Shaping an antibody against a MoaD/ThiS family protein

The target is a MoaD/ThiS family protein from Solidesulfovibrio, and the binder is an antibody Fv.

Target sequence: MSRAVSVRLLAGLARQAASAPPDGRLDLADGETVASLAARCGVDPAAVGTVLVNGRAAGPEVRLAPGDDVVFVPPITGG

Starting antibody: VH: QVQLVQSGAEVKKPGSSVKVSCKASGGSFRNSIFSWVRQAPGQGLEWMGGILPLFNILNYAQKFQGRVTITADESTSTAYMELSSLRSEDTAVYYCARLELEFFFGKKPQDDDTHIWGQGTTVTVSS VL: QSALTQPASVSASPGQSITISCTGTSSDVEKLRLVSWYQQHPGKAPKLLIFDVSYRPSGVSHRFSGSKSGNTASLTISGLQAEDEADYYCSSVGANKQSVFGTGTKVTVL

This is the structural model for those sequences.
């Protein structure tokens, strides 16, 4: 509960994310990073364009903290 | 009904700039990715870059880095692409394309995302 | 540069099926990510047919299907009709997150 984050998966990322929690909340694992959170949601890292943590771009090695708001955005495509 | 209407054709001299507009109607402007793609006469499609206005996420094709500026104005629901230092090789039809994203809080999408293209803007660069 | 190669042209008679290939030829695109397919009639804007390899947007005929194997994606048009005569482009996203279009394929209905 106190170790939870909010997760939003946009568009096609949500189609891949069979493990995504229905309320958009996920309890953090110890040492959780952007990359490990994506894996736990079933998100293919190759399908991600930008990850925002609290509105700021974050790399895959960034460590997450309780209360963080994480958004996975697909790449900007040709249309 | 979701639509994209682009600004009219332009004739430009080498060395000048062009700014093409893409007016969106319907759907959620800020939750859409707007992409810019050009097509030189008789040639294929070439991606230039795009923007997601909600978070002001920009991605420019490396070929155009430094010459292209992509912006969005939520108050007018209009995306823009400006290409500077024009050359004859920049003669092309310039398209905007819109992908409206659905936000999911742990639920899978029920319907397809909206994917539409504008009608195109012909830019001719000649001396 | 285009790292996605398509055949320049494909032709077939009405009612036949055709397959258009899209092959990733560089290390950036050999894994073919988020493959999309677009149809473009002369003088018109492209139209999305398939996204994320095999998903069909609402309003697109079930005669269009997509698949991927290794570094090659395929668009199949079954029950070929006259209106399918157009140019077709694939697209993918490279490892560097740059979008790229394929070289394009002209489909002729005989």
């Amino acid at each position: 509960m106190s170790r939870a984050v909010s997760v939003r998966l946009l568009a096609g990322l949500a189609r891949q994310a069979a493990s995504a929690p229905p309320d958009g909340r996920l309890d953090l694992a110890d040492g959780e990073t952007v990359a490990s959170l994506a894996a736990r949601c079933g998100v293919d890292p190759a399908a991600v364009g930008t990850v925002l943590v609290n509105g700021r771009a974050a790399g895959p090695e960034v460590r997450l903290a309780p209360g963080d708001d994480v958004v996975f955005v697909p790449p900007i495509t040709g249309g | 009904q979701v639509q994209l209407v682009q600004s009219g054709a332009e004739v430009k001299k080498p060395g000048s700039s062009v700014k093409v507009s893409c007016k969106a109607s319907g759907g959620s402007f800020r939750n859409s990715i707007f992409s810019w793609v050009r097509q030189a006469p008789g040639q294929g499609l070439e991606w230039m870059g795009g923007i997601l206005p909600l978070f002001n996420i920009l991605n420019y094709a490396q070929k155009f880095q430094g010459r292209v500026t992509i912006t969005a104005d939520e108050s007018t629901s209009t995306a823009y692409m400006e290409l500077s230092s024009l050359r004859s090789e920049d003669t092309a039809v310039y398209y905007c394309a819109r992908l409206e994203l659905e936000f999911f809080f742990g639920k899978k999408p029920q319907d397809d995302d909206t994917h539409i293209w504008g009608q195109g803007t012909t830019v001719t660069v000649s001396s | 540069q285009s790292a996605l190669t398509q055949p320049a042209s494909v032709s077939a008679s009405p009612g036949q099926s055709i397959t258009i290939s899209c092959t990733g030829t560089s290390s950036d695109v050999e894994k073919l990510r988020l493959v999309s397919w677009y149809q473009q009639h002369p003088g018109k804007a492209p139209k999305l047919l398939i996204f994320d390899v095999s998903y069909r947007p609402s309003g697109v005929s079930h005669r269009f299907s997509g698949s991927k194997s290794g570094n090659t994606a395929s668009l199949t048009i079954s029950g070929l009709q006259a209106e399918d005569e157009a140019d077709y482009y694939c697209s993918s996203v490279g490892a560097n997150k740059q979008s790229v279009f394929g070289t394009g394929t002209k489909v002729t209905v005989l």

The site includes the target's tail (P75 to G79), a hydrophobic strand surface (L10, T50, L52, V71, V73), and the region around R8, A14 and R15. Numbering is sequential along each chain. All structures and changes in binding here are computed predictions, and none has been checked by experiment. Each variant is compared with the parent sequence, the best design so far.

1. Heavy-chain F104 rests on target A14, F105 on target R8, D23 and G24, and P109 on target A14 and R15. Does the antibody bind better with F to G at position 104, F to Y at 105 and P to D at 109? No, predicted binding is about the same, so the parent stays. Y105 lies against target V7, R8 and G24, while G104 and D109 make little contact. The lost packing may be dispensable, or offset by the tyrosine.

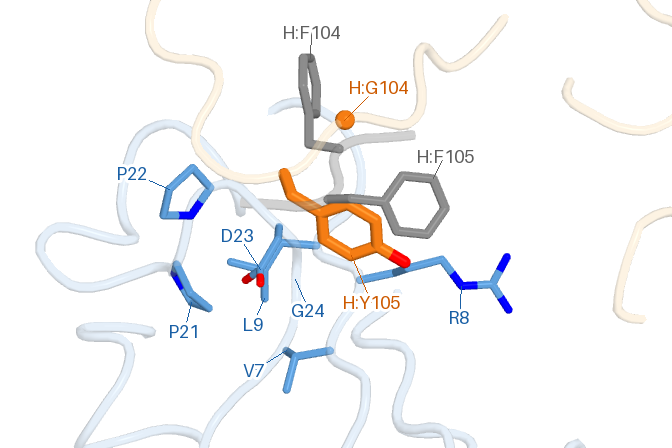
Heavy-chain F to Y at 105 and F to G at 104 near target V7, R8 and G24, with old side chains gray, new ones orange and target residues blue. Only one of the repeated predictions is pictured each time, with dashes for its possible hydrogen bonds; some don't hold up in repeat predictions, and the text doesn't count them.

2. Heavy-chain G106 grazes target A20 to P22, and P109 meets target A14 and R15. Light-chain R33 touches target A46, while S99 touches target T77 and hydrogen-bonds to the G78 backbone. Is affinity reduced by heavy-chain G to A at position 106 and P to D at 109, with light-chain R to Y at 33 and S to L at 99? No, predicted affinity seems steady, and the parent stays. A106 meets target A20, and packing grows around target I76 and T77, perhaps balancing lost hydrogen bonds to the tail.

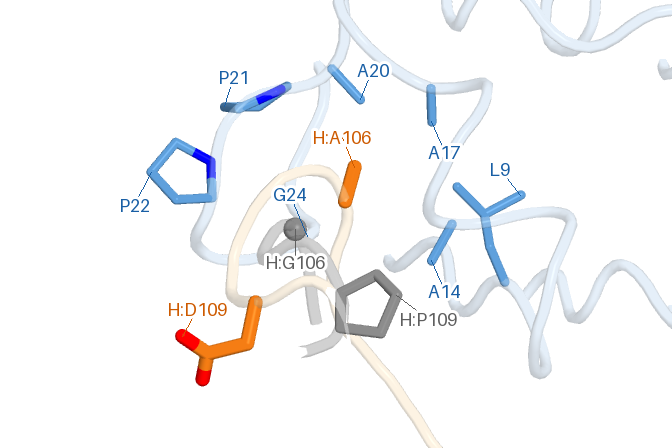
Heavy-chain G to A at 106 and P to D at 109, near target A14 and A20.

3. Heavy-chain I57 covers target T50 and V73, and F105 covers target R8, D23 and G24. Would I to A at position 57 and F to H at 105 make a stronger or weaker binder? Weaker, by prediction. Both new residues only brush the target, suggesting that these surfaces need larger nonpolar partners.

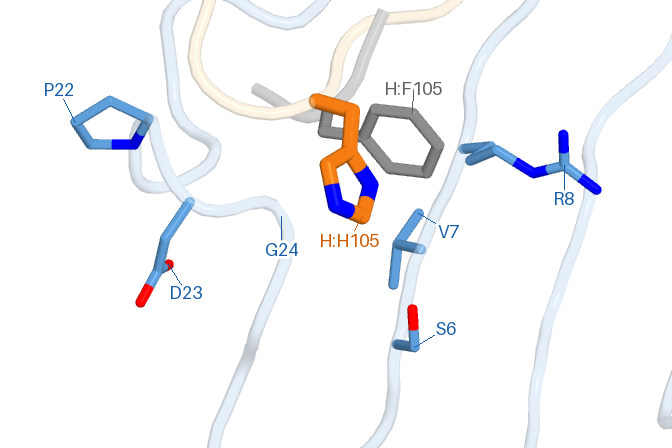
Heavy-chain F to H at 105, near target R8, D23 and G24.

4. Heavy-chain I57 and F105 have those same contacts, heavy-chain F103 sits on target L10, and light-chain S99 holds target T77 and G78. What happens with heavy-chain I to L at position 57, F to M at 103 and F to Y at 105, plus light-chain S to L at 99? Predicted affinity rises, and this becomes the parent sequence. L57 contacts target T50 and I76, M103 reaches target R8 as well as L10, and Y105 hydrogen-bonds to R8. Light-chain L99 keeps the contact with target T77 but loses serine's hydrogen bond. Broader packing and the bond to R8 may explain the gain, though no swap is isolated.

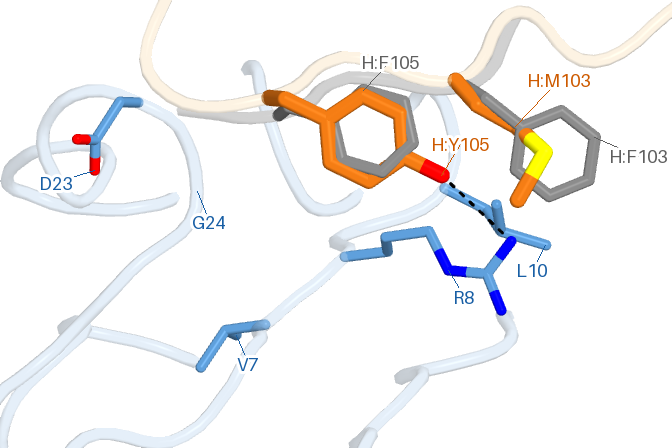
Heavy-chain F to Y at 105 and F to M at 103, near target R8 and L10.

5. Heavy-chain I33 touches target I76 and G78, while G106 and H115 hydrogen-bond to the target backbone at P21 and G78 respectively. Light-chain L99 touches target T77. Will the target be bound less tightly after heavy-chain I to V at position 33, G to S at 106 and H to F at 115, with light-chain L to Y at 99? Yes, far less tightly in the prediction. Both hydrogen bonds disappear, as does one from heavy-chain W47 to target T77. The new rings contact the tail but may crowd it.

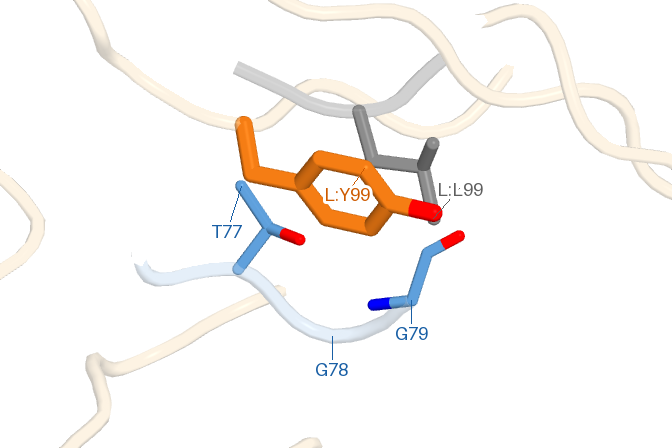
Light-chain L to Y at 99, near target T77, G78 and G79.

6. Heavy-chain I33 lies against target I76 and G78, and light-chain F51 against target R15. Is a variant with I to F at position 33 and F to W at 51 worse than the parent? Yes, it is predicted to be worse. F33 contacts target V73, P74 and I76, W51 stays on target R15, and heavy-chain E102 loses a backbone hydrogen bond to target A11. The extra bulk may disturb the fit.

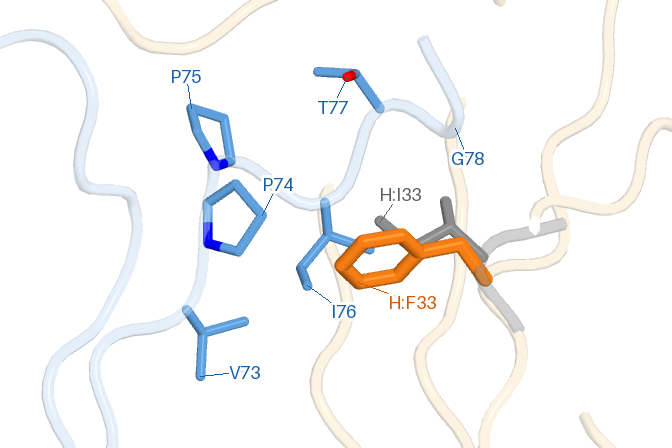
Heavy-chain I to F at 33, near target V73, P74 and I76.

7. Heavy-chain F55 covers target L52 and V73, L57 covers target T50 and I76, and Y105 hydrogen-bonds to target R8. Does binding improve with F to W at position 55, L to W at 57 and Y to N at 105? No, modelled binding is far worse. The tryptophans make broad contact, but the pose shifts and N105 loses hold of target R8. Either disruption could be responsible.

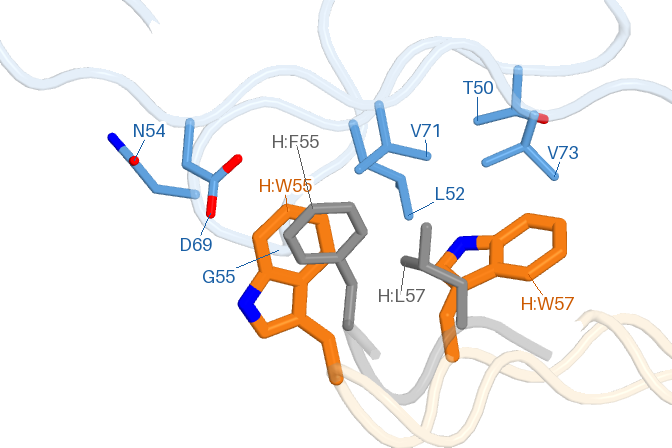
Heavy-chain F to W at 55 and L to W at 57 near target T50, L52 and V73, with the old binder laid onto the new pose.

8. Heavy-chain K107 has no stable contact, while D113 forms a salt bridge with target R15. Do K to Y at position 107 and D to E at 113 reduce affinity? No, predicted affinity seems to increase, and both swaps join the parent sequence. Y107 settles on target A17, while E113 has no lasting contact in this model. The new aromatic packing is a plausible cause, although the swaps are only tested together.

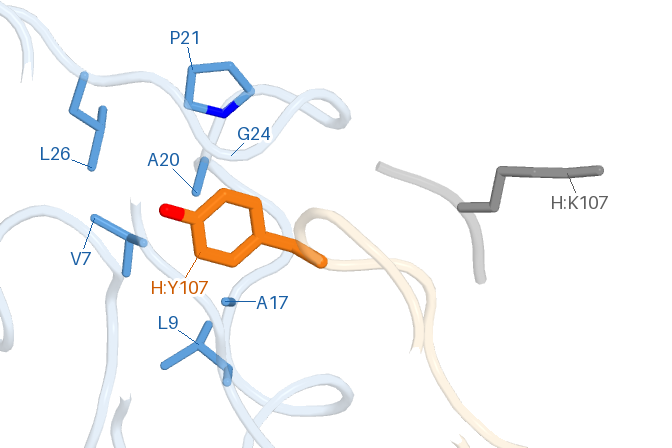
Heavy-chain K to Y at 107 near target A17 and A20, with the old binder laid onto the new pose.

9. Heavy-chain R30 has no regular partner, and heavy-chain L99 touches target G78. Would R to S at position 30 and L to H at 99 give a stronger or weaker binder? Neither; predicted binding is comparable, and the parent stays. S30 remains unengaged and H99 still touches target G78, which probably explains the tolerance.

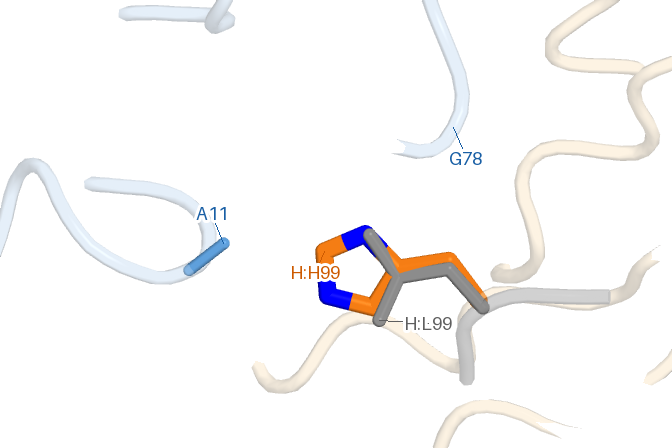
Heavy-chain L to H at 99, near target A11 and G78.

10. Heavy-chain L52, F55 and L57 together cover target T50, L52, V71, V73 and I76, and light-chain F51 meets target R15. What happens with heavy-chain L to S at position 52, F to N at 55 and L to F at 57, plus light-chain F to L at 51? Predicted affinity falls sharply. The antibody cannot be placed reliably, so its contacts are unknown. Small polar residues probably suit this hydrophobic patch poorly.

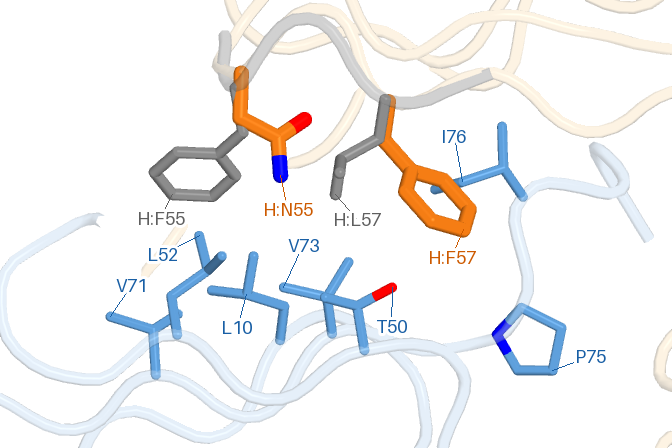
Heavy-chain F to N at 55 and L to F at 57 near target L52, V71 and V73, with the variant laid onto the earlier pose.

11. Heavy-chain E102 and F104 now lack stable contacts, and Q110 only skims target R15. Will the target be bound less tightly after E to D at position 102, F to G at 104 and Q to D at 110? No, it is predicted to be bound more tightly, and all three swaps join the parent sequence. The new residues hardly touch the target, but the heavy-chain M103 backbone and Y105 gain hydrogen bonds to target R8. The swaps may let the loop seat these neighbours better.

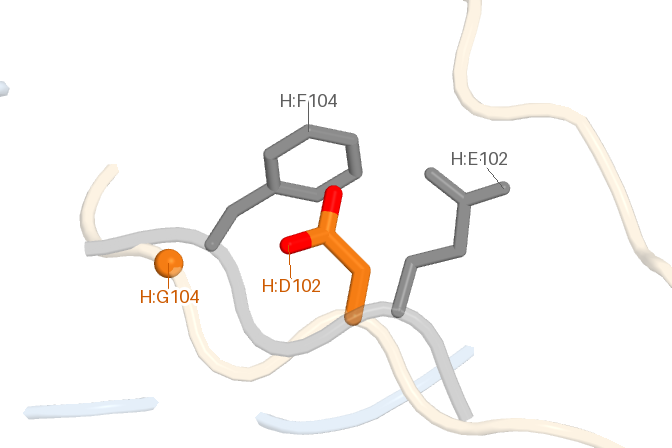
Heavy-chain F to G at 104 and E to D at 102, with no target residue close enough to be drawn.

12. Heavy-chain G50 lightly touches target I76, and E113 now forms a salt bridge with target R15. Is a variant with G to W at position 50 and E to Y at 113 worse than the parent? Yes, its predicted binding is far worse, and no reliable pose emerges. Tryptophan may block the space for the tail, while tyrosine removes a charge that complements target R15.

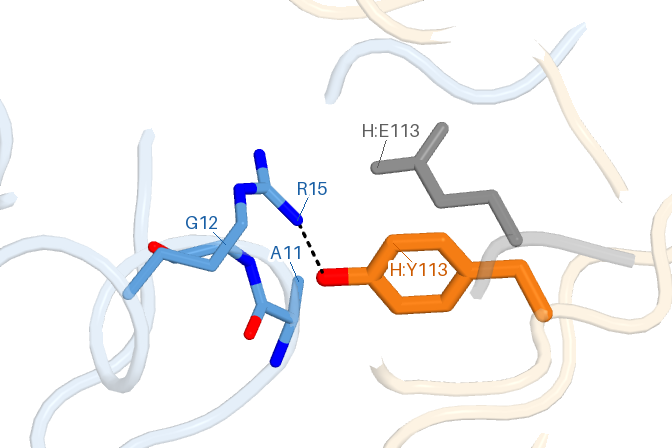
Heavy-chain E to Y at 113, near target A11, G12 and R15.

13. Heavy-chain Y107 lies across target R15, A17 and A18. Light-chain R33 grazes target A46, and light-chain L99 meets target T77. Is binding better with heavy-chain Y to L at position 107, plus light-chain R to Y at 33 and L to H at 99? No, it is computed to be far worse. Y33 and H99 hydrogen-bond to target D44 and G78 respectively, but L107 loses the tyrosine's contacts, and heavy-chain L52 and L57 release target I76. The lost packing seems to outweigh the new bonds.

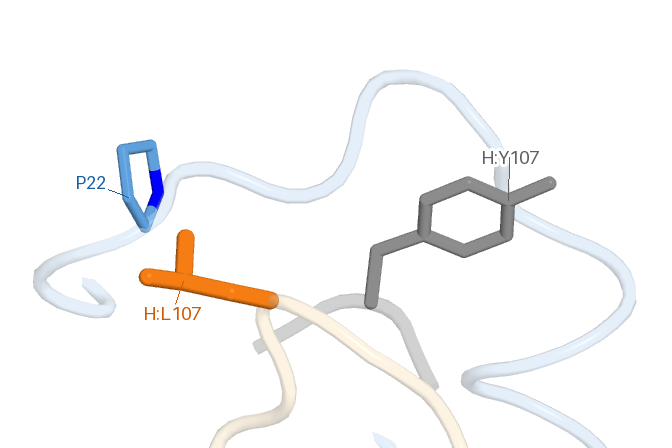
Heavy-chain Y to L at 107 near target P22, with the old binder laid onto the new pose.

14. Heavy-chain Y105 covers target V7, R8, D23 and G24, while K108 and H115 hydrogen-bond to the target backbone at A14 and G78 respectively. Do Y to R at position 105, K to D at 108 and H to I at 115 reduce affinity? Yes, predicted affinity seems to decrease greatly. All three positions lose their hydrogen bonds, and heavy-chain Y107 leaves target A17 and A18. R105 may also be repelled by target R8.

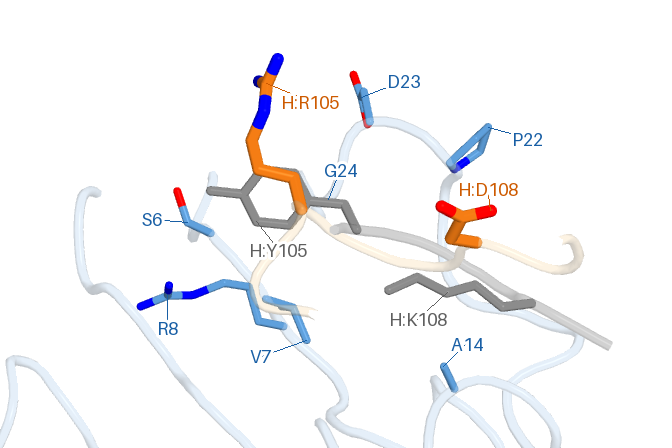
Heavy-chain Y to R at 105 and K to D at 108, near target R8 and A14.

15. Heavy-chain F55 covers target L52, V71 and V73, Y105 grips target R8, and G106 skims target A14 and A20 to P22. Would F to H at position 55, Y to H at 105 and G to E at 106 make a stronger or weaker binder? Much weaker, by prediction. H55 retains only target L52, H105 and E106 make glancing contacts, and heavy-chain M103 loses its bond to target R8. Histidine is probably too small and polar to replace either ring.

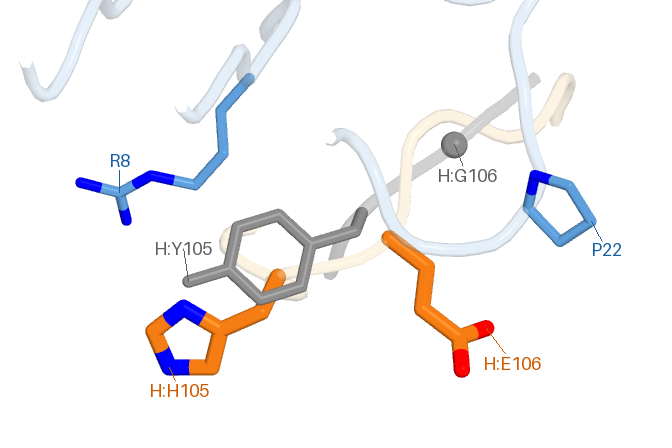
Heavy-chain Y to H at 105 and G to E at 106 near target R8 and P22, with the old binder laid onto the new pose.

16. Heavy-chain L57 touches target T50, V73 and I76, while heavy-chain E113 and light-chain F51 hold target R15. What happens with heavy-chain L to Y at position 57 and E to L at 113, plus light-chain F to N at 51? Predicted affinity falls steeply. N51 hydrogen-bonds to target R15 and G79, apparently a poor exchange for the salt bridge and aromatic packing. Y57 and heavy-chain F55 also lack contact with target V73.

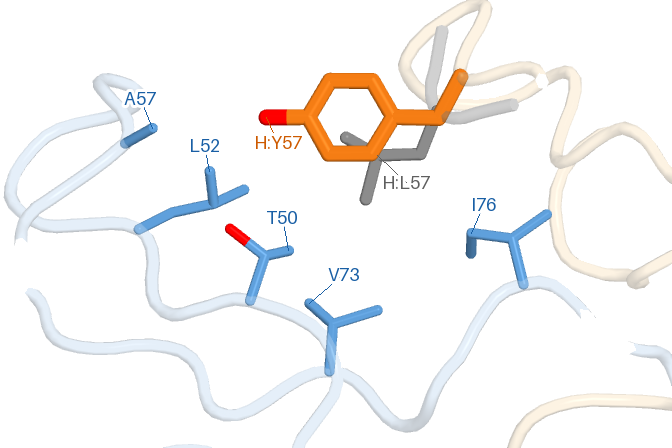
Heavy-chain L to Y at 57, near target T50, V73 and I76.

17. Heavy-chain M103 rests on target L10 and hydrogen-bonds through its backbone to target R8, while light-chain Q98 brushes target T77. Will the target be bound less tightly after M to F at position 103 and Q to K at 98? Yes, less tightly in the prediction. K98 still only brushes the tail. F103 keeps target L10, but both it and heavy-chain Y105 lose their bonds to target R8, suggesting that flexible methionine seats the loop better.

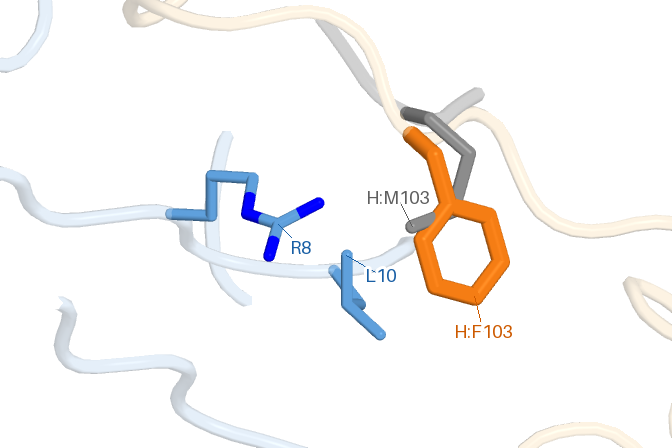
Heavy-chain M to F at 103, near target R8 and L10.

The best design is variant 11, which also carries the swaps from variants 4 and 8. It has a confidently modelled interface and is predicted to bind far better than the starting antibody.

Final antibody: VH: QVQLVQSGAEVKKPGSSVKVSCKASGGSFRNSIFSWVRQAPGQGLEWMGGILPLFNLLNYAQKFQGRVTITADESTSTAYMELSSLRSEDTAVYYCARLELDMGYGYKPDDDETHIWGQGTTVTVSS VL: QSALTQPASVSASPGQSITISCTGTSSDVEKLRLVSWYQQHPGKAPKLLIFDVSYRPSGVSHRFSGSKSGNTASLTISGLQAEDEADYYCSSVGANKQLVFGTGTKVTVL

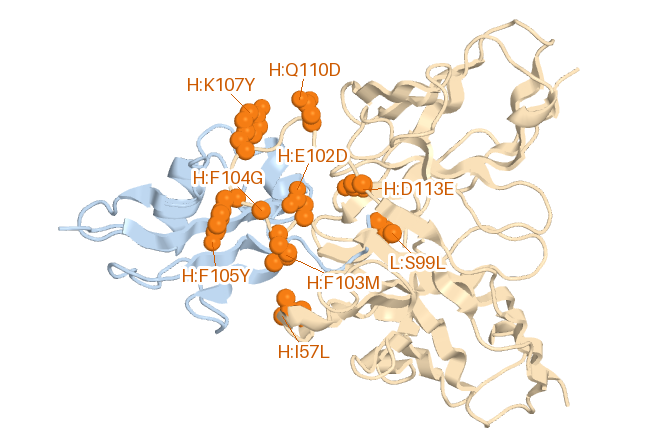
The final complex, with the target pale blue, the antibody pale orange and side chains that differ from the start shown as orange spheres.

What does this target want from a binder? On its hydrophobic strands and I76, the predictions favor nonpolar cover from heavy-chain I33, L52, F55 and L57. Along the rest of the tail, they favor backbone hydrogen bonds from heavy-chain W47 and H115, with light-chain V93 and L99 packed alongside.

Around target R8, they favor flexible heavy-chain M103 and a hydrogen-bonding aromatic, Y105, with glycine accommodated between them. Around target R15, they favor acidic partners (heavy-chain E113, light-chain D52) and aromatic ones (heavy-chain Y107, light-chain F51 and Y55).

The predictions disfavor small or polar replacements on the hydrophobic patch, large rings at heavy-chain 33, 50 or 57 or light-chain 99, histidine, asparagine or arginine at heavy-chain 105, and loss of the acid at heavy-chain 113. Because every variant combines swaps, these preferences for individual positions remain inferences.